Scientist: This site on a YolD-like family protein mixes exposed methionines and aromatic rings with charged side chains. How does a small helical binder cover the greasy parts while satisfying the polar ones?

The target is: MTINPGDFSIAASQEFWMKGLLERLEVECRDMEYRGKPESTVAQCTAMMKDIYRSFQTGCRISMHTWDPFGAEELSGIVRIMNVKPLQIKLELNDGTFKWVWMANIVDTFT

The starting binder is: SSSSSSSSSSSEELLMAILVLLFVLSISMQEGIEELVRKLARKFGMSRSKARKLYRRLQREMQKIISKIADIIEEALDQ

Co-folded model of the target and the binder:
Amino acid sequence: MTINPGDFSIAASQEFWMKGLLERLEVECRDMEYRGKPESTVAQCTAMMKDIYRSFQTGCRISMHTWDPFGAEELSGIVRIMNVKPLQIKLELNDGTFKWVWMANIVDTFT
Amino acid sequence: SSSSSSSSSSSEELLMAILVLLFVLSISMQEGIEELVRKLARKFGMSRSKARKLYRRLQREMQKIISKIADIIEEALDQ
């Protein structure tokens, strides 16, 4: 199957995705238990950001677990670049190679 | 060194607060994208390859949104 840019564009899927998606999301979200813990999430992100920024500023080592639906990793290295646009970091791994990591994929950090 | 120390109390704290807020937002949005793709893949029988392509496309669009929010915050702070 050939995927055209329009298949995932707003124009190509707008009516179909909008109607069915909104209705299904509303039903599914009502059935799911929402976790309203913004302070807990902020505290976790603050702790992780402090570890990341310290590695960036001082060159100290940082370890982290990353996750997305298609894979998980444990990475160790030094944060060499912190980007805001887009929100990602560049790690120098222990073997001297470099890897870009989406910050949203980071689950935890430890030193 | 001198740049970090010249603004370390106010500017660095503000930068950290903004980064943490963007980080929290990006995690929340990415959790939503993960859930959306999982539900779509299940509902419509999407192959794993197609689901991955959709996820990565949505992730890139999310990052564009996060970047625009960062721009809005910067403009607001310039006032």

Colleague: Its first helix lies along target C45, M49 and Y53, and its second passes target F70, W102 and K85. Every structure and binding effect here is computed, and none is measured.

Scientist: The first step is F23->A. In the binder's first helix, F23 rests against target C45, M48, M49 and M103. How does the variant fare?

Colleague: It is predicted to fare worse than the starting design. Alanine only grazes target C45, M49, L87 and M103, and the binder repositions. A methyl group probably leaves this hydrophobic pocket underfilled.

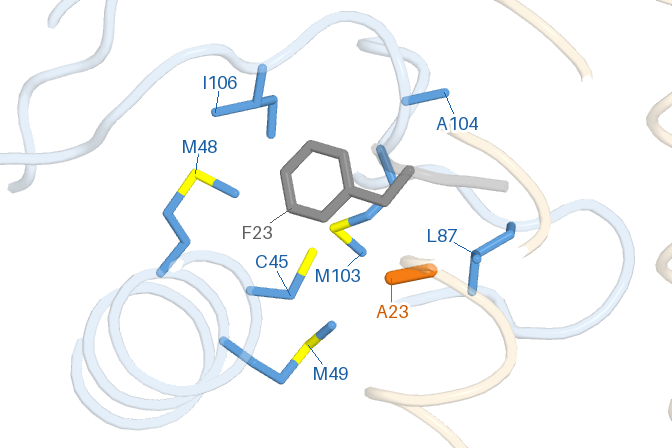
F23->A beside target C45, M48, M49 and M103, with the old side chain gray, the new one orange and target residues blue. Throughout, dashed lines are the polar contacts of just the one model drawn; only those that persist from model to model count as bonds in the text.

Scientist: Next, R42->Y with Q59->A. R42 has no lasting target contact, while Q59, in the second helix, touches target W102 and hydrogen-bonds to N105. Which way would binding move?

Colleague: Downward, by the prediction. Neither new residue engages the target, and binder E12 loses its hydrogen bond to target Q57. Trimming position 59 is the plausible cause, though the mutations aren't separated.

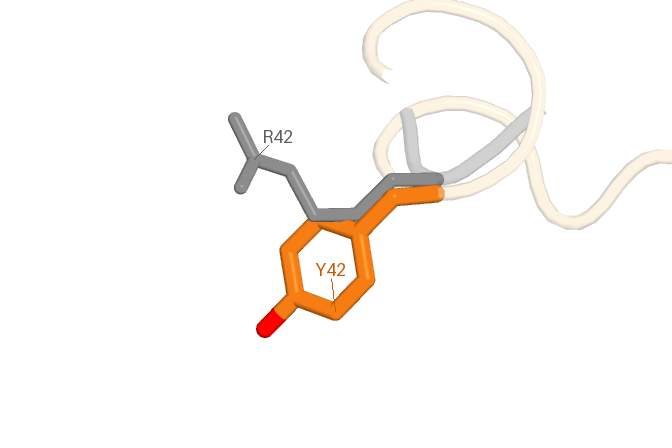
R42->Y, with no target residue close enough to draw.

Scientist: S4->R changes a loop serine that brushes target Q57. How does that bind?

Colleague: About as the starting design does, in the model. Arginine finds no steady partner, so the position seems to contribute little.

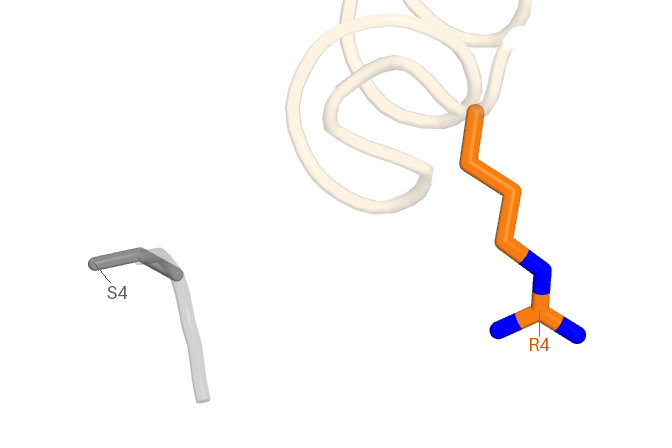
S4->R, with no target residue nearby to show.

Scientist: Imagine Q59->F alone, replacing the glutamine that meets target W102 and N105. How would affinity compare?

Colleague: Predicted affinity is higher, making this the best design so far. Phenylalanine lies against target W102 and A104, and binder S26 also reaches A104. The hydrogen bonds to target N105 go, as does binder Q63's bond to the target L87 backbone. Covering nonpolar surface with a ring apparently outweighs those losses.

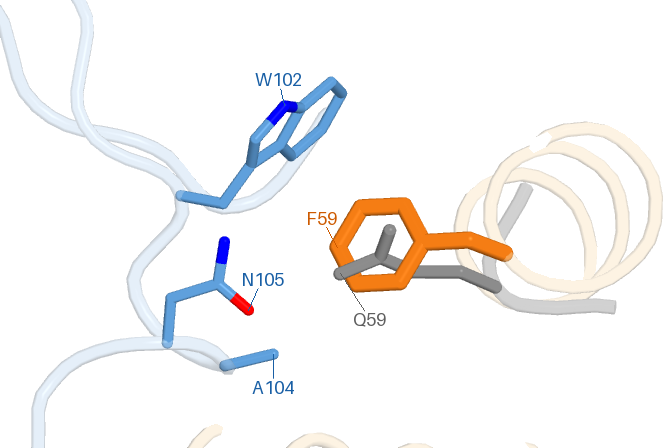
Q59->F beside target W102, A104 and N105.

Scientist: With F59 carried forward, how does M46->L fare? That loop methionine makes no regular target contact.

Colleague: About equally, as predicted against the best design so far. Leucine also stays off the target, so we keep methionine.

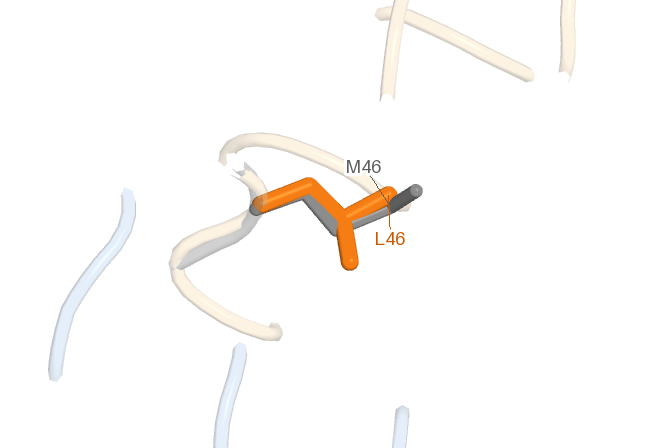
M46->L, with no target residue within drawing range.

Scientist: Now F23->L with R52->V. F23 sits in its pocket, and R52, in the second helix, leans on target F70. Where would binding go?

Colleague: Most likely down, in the computed comparison. Valine still touches target F70. Leucine meets target C45, M49, L87 and M103 but misses M48. Its shorter reach may matter, although valine could share the blame.

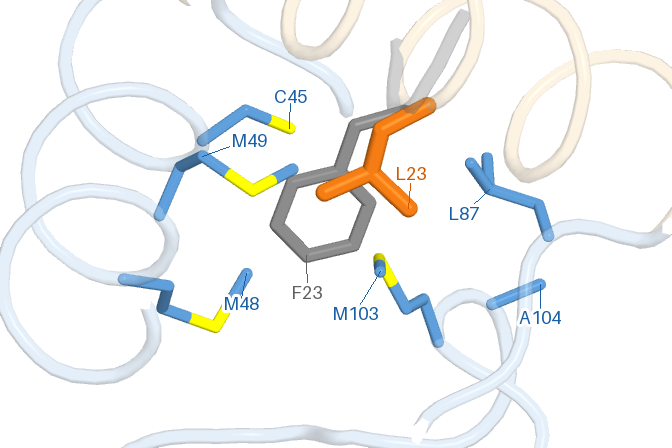
F23->L among target C45, M48, M49, L87 and M103.

Scientist: What about L22->I with A70->K? L22 skims target V84 and L87, and A70 sits against target K85.

Colleague: The pair is predicted to bind far more weakly. No reliable arrangement of the complex emerges, so there are no new contacts to read. Lysine beside target K85 could bring repulsion and crowding, but that is conjecture, and isoleucine may contribute.

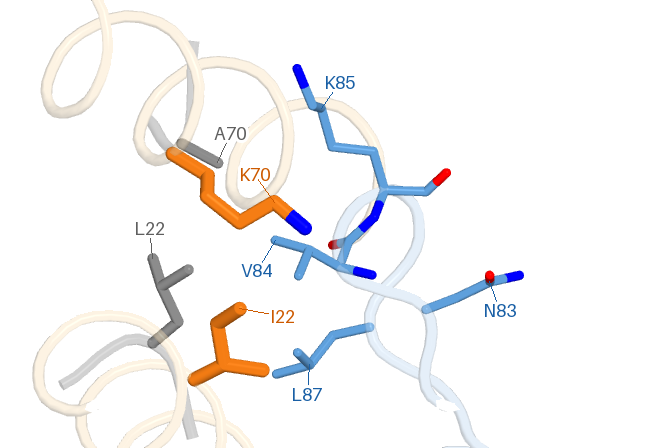
L22->I and A70->K overlaid on the earlier complex, near target V84, K85 and L87.

Scientist: Suppose the first helix takes E12->F and V20->S. E12 touches and hydrogen-bonds to target Y53, and V20 contacts target C45, T46 and M49. What of affinity?

Colleague: It is expected to be much lower. Phenylalanine keeps touching target Y53 without the hydrogen bond. Serine bonds to target T46 but leaves C45 and M49. Losing either the polar link or the nonpolar cover could explain it.

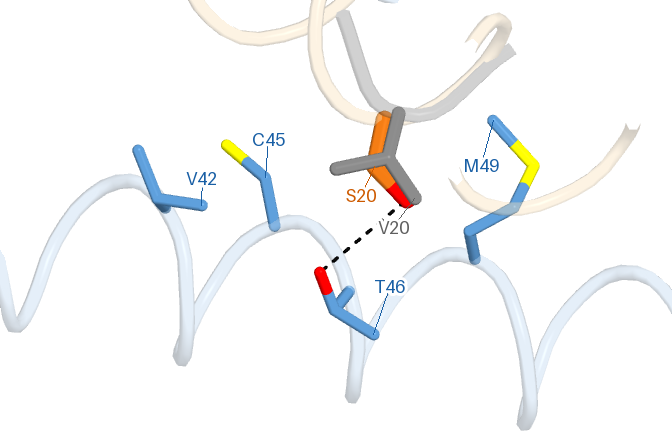
V20->S beside target V42, C45, T46 and M49.

Scientist: How does Q30->E with S67->F fare? Q30 in the first helix touches target A104, and S67 in the second touches target K85.

Colleague: Far worse in the prediction, with no trustworthy placement of the binder. Glutamate may be unwelcome near target D68, or the ring too bulky beside K85. This step can't distinguish them.

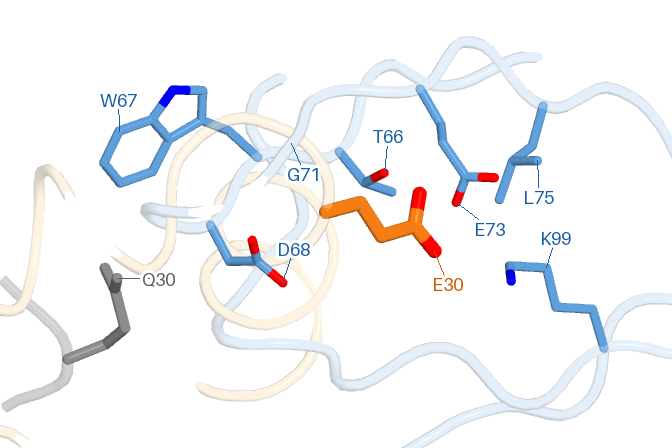
Q30->E overlaid on the earlier complex, near target W67, D68 and E73.

Scientist: V20->I enlarges the valine facing target C45, T46 and M49. Would binding move?

Colleague: Probably nowhere; the prediction stays flat, and valine remains. Isoleucine keeps target T46 and M49 but not C45, suggesting that the extra carbon buys nothing.

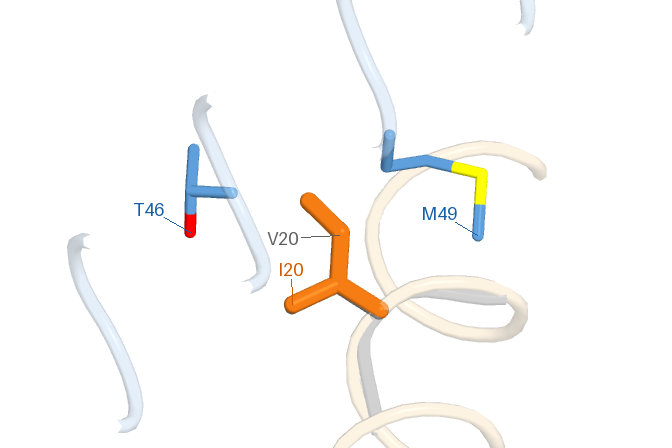
V20->I next to target T46 and M49.

Scientist: D71->E lengthens a second-helix acid that forms a salt bridge with target K85. How does it bind?

Colleague: Much like the best design so far, as modelled. Glutamate touches target K85 but loses the bridge. That pairing seems dispensable, perhaps because exposed charges are well satisfied by water.

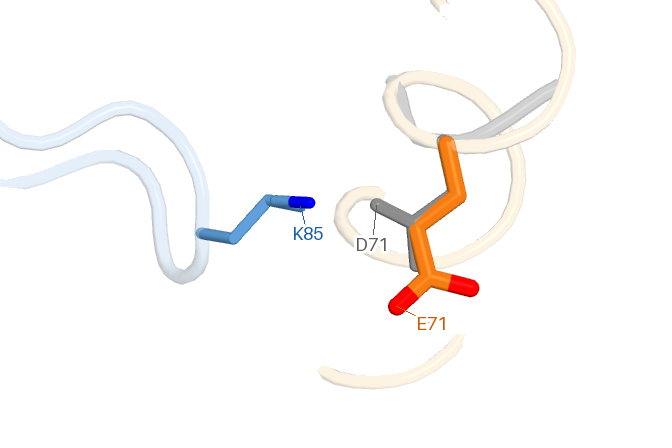
D71->E next to target K85.

Scientist: Imagine F23->Y with I27->G, changing the pocket ring and the isoleucine one turn along that touches target A104. How would affinity compare?

Colleague: Predicted affinity is roughly unchanged. Tyrosine keeps the pocket contacts, adds target A104 and hydrogen-bonds to the target I106 backbone, while glycine loses touch. A gain and a loss might cancel, or both might be small. Neither is carried forward.

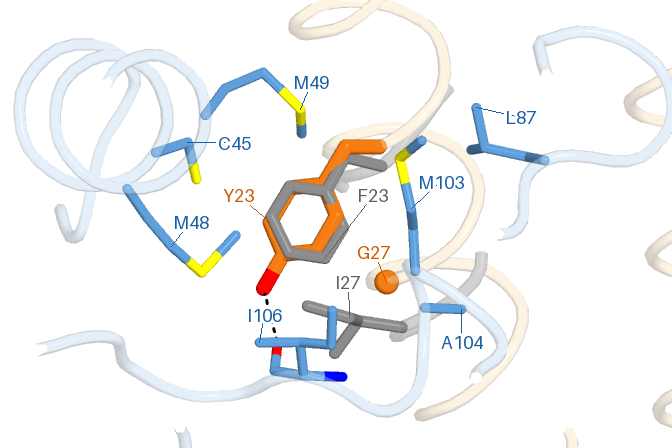
F23->Y and I27->G near target C45, M48, M49, M103, A104 and I106.

Scientist: How does Q30->V with S67->E fare? The old residues meet target A104 and K85, respectively.

Colleague: It is predicted to fare worse. Valine hardly reaches target A104, while glutamate touches K85 and P86 without forming a salt bridge. The shorter side chain at 30 is a suspect, but this pair alone can't establish that.

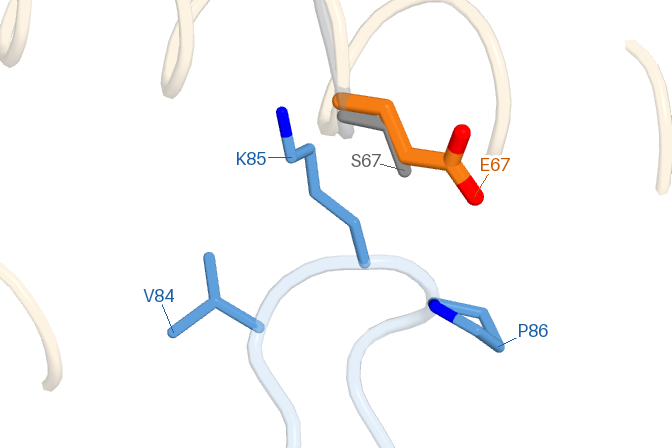
S67->E beside target V84, K85 and P86.

Scientist: F23->M puts a flexible chain where the ring meets target C45, M48, M49 and M103. Which way does binding go?

Colleague: It is expected to stay level, so F23 stays. Methionine reaches the same residues, and binder L22 and I66 pick up target L87. Filling the pocket as far as target M48, which alanine and leucine miss, may matter more than aromaticity.

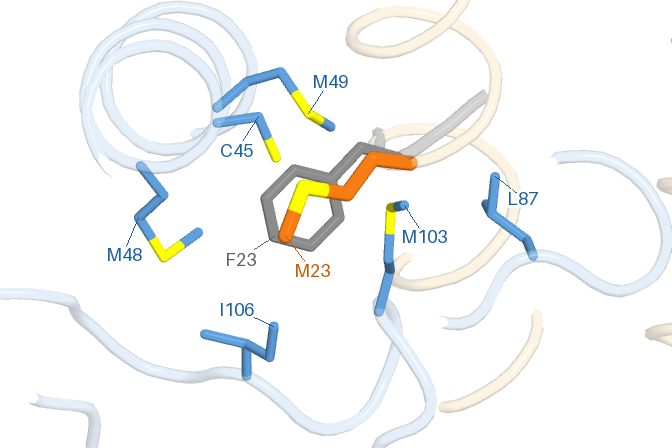
F23->M among target C45, M48, M49, M103 and I106.

Scientist: And S67->E alone, replacing the serine against target K85?

Colleague: It binds about as the best design so far does, according to the model. Glutamate again touches target K85 and P86. Since it is tolerated alone, Q30->V probably drives the earlier pair's loss.

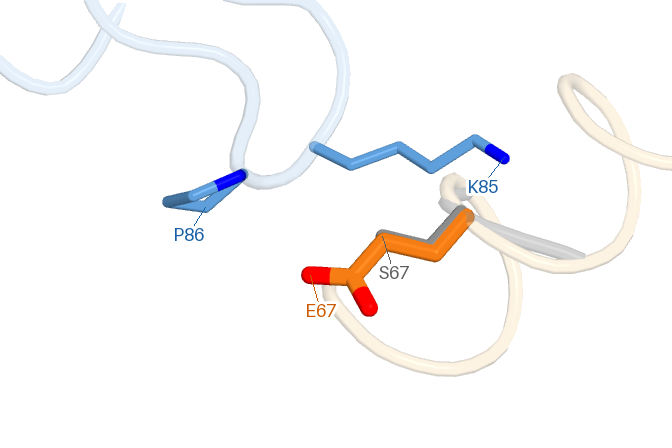
S67->E alongside target K85 and P86.

Scientist: Consider I27->K with E34->I, both in the first helix. I27 touches target A104, and E34 touches target W67 and P69. What happens to affinity?

Colleague: It is predicted to be higher, and this becomes the best design so far. Lysine still touches target A104 and hydrogen-bonds to the backbone of A104 and I106. Isoleucine keeps target W67 and P69, and binder Q30 regains its bond to target N105. An amine suits backbone carbonyls and a hydrocarbon suits those rings, so either mutation could be responsible.

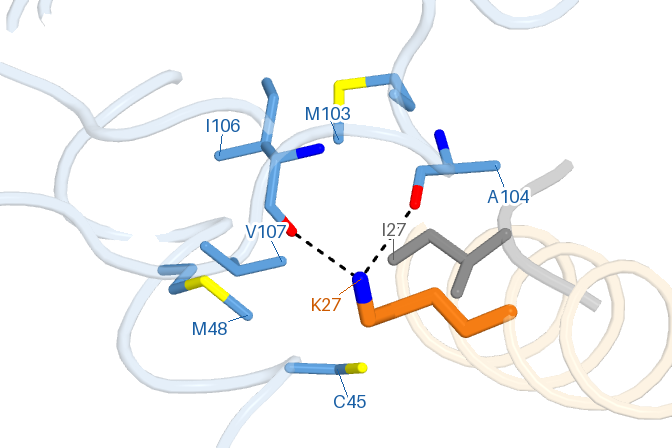
I27->K near target M103, A104, I106 and V107.

Scientist: With K27, I34 and F59 in place, how does M46->L fare? The loop methionine still has no target partner.

Colleague: About equally again, in the prediction. Leucine makes no lasting contact either, consistent with a position outside the interface.

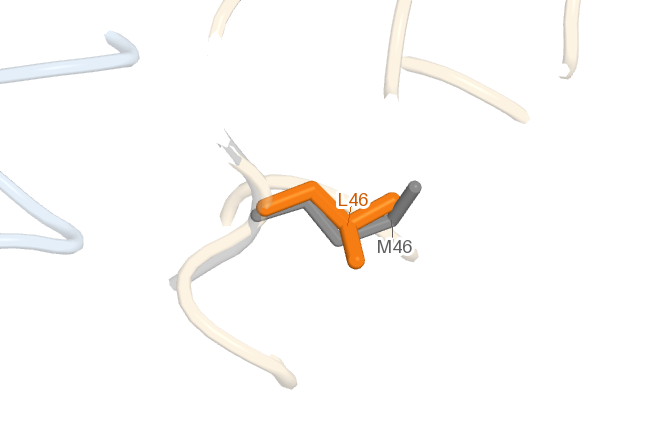
M46->L, with no target residue near enough to appear.

Scientist: Would R52->K move binding, given that the arginine rests on target F70?

Colleague: Computed binding stays flat. Lysine keeps that contact, presumably because it offers the ring a similarly long, positively charged chain.

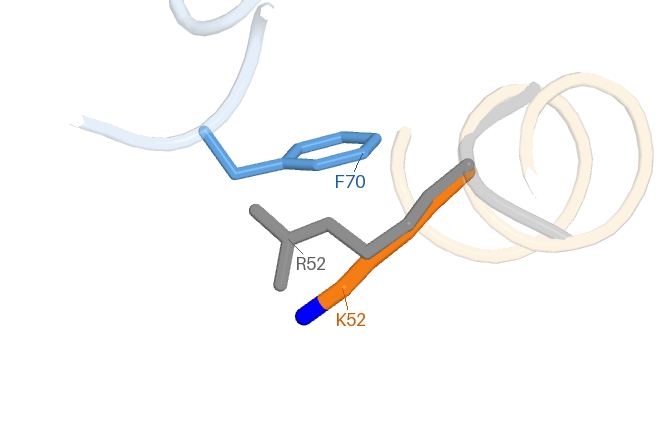
R52->K beside target F70.

Scientist: How does Q30->K with E31->K bind? Q30 touches target A104 and hydrogen-bonds to N105, while neighbouring E31 just brushes target K37.

Colleague: About like the best design so far, by the prediction. K30 keeps those contacts, touches target W67 and adds hydrogen bonds to the backbone of W67 and A104. K31 forms a salt bridge with target E39, but binder K27 loses its bond to the target A104 backbone. The lysines may compete there, though the contacts don't fully explain the flat result.

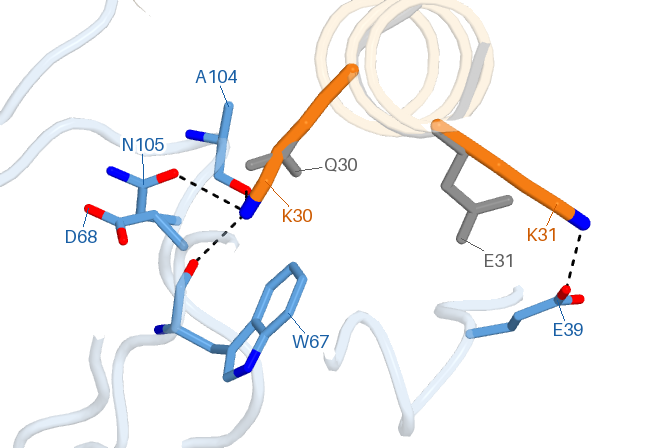
Q30->K and E31->K near target E39, W67, D68, A104 and N105.

Scientist: Which design comes out best overall?

Colleague: The one carrying Q59->F, I27->K and E34->I. It is predicted to bind far better than the start, with a confidently modelled interface.

Its sequence is: SSSSSSSSSSSEELLMAILVLLFVLSKSMQEGIIELVRKLARKFGMSRSKARKLYRRLFREMQKIISKIADIIEEALDQ

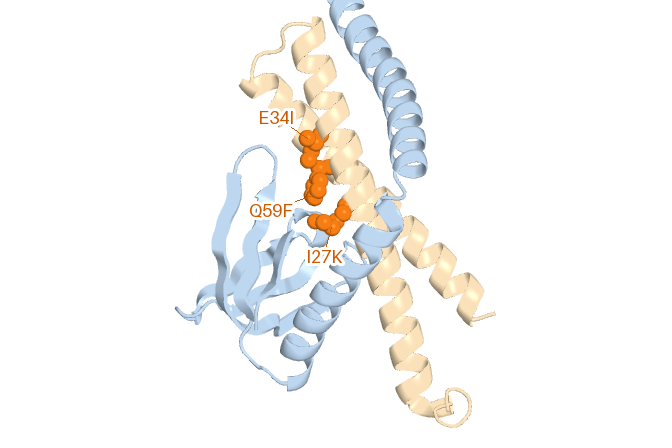
The final complex, with the target pale blue, the binder pale orange and side chains that differ from the start as orange spheres.

Scientist: So what does this target want from a binder?

Colleague: The predictions favor a nonpolar face on the first helix, with binder M16, L19, V20, F23 and V24 covering the target helix around C45 and M49. Position 23 does well with a large side chain that reaches target M48, such as phenylalanine or methionine, and position 20 with valine or isoleucine. On the second helix, phenylalanine at 59, against target W102 and A104, is the one gain traceable to a single mutation.

They also favor lysine at 27, bonding to target backbone, together with isoleucine at 34 against target W67 and P69. Position 30 seems to suit a long hydrogen-bond donor near target A104 and N105. Binder E12 at target Y53 and the small A70 at target K85 look worth keeping, though each is changed only in a pair.

They argue against alanine at 23 and probably valine at 30. The largest predicted losses come from L22->I with A70->K, E12->F with V20->S, and Q30->E with S67->F, so those combinations are best avoided. The loop mutations bring no predicted gain, and extra polar contacts don't reliably bring one either.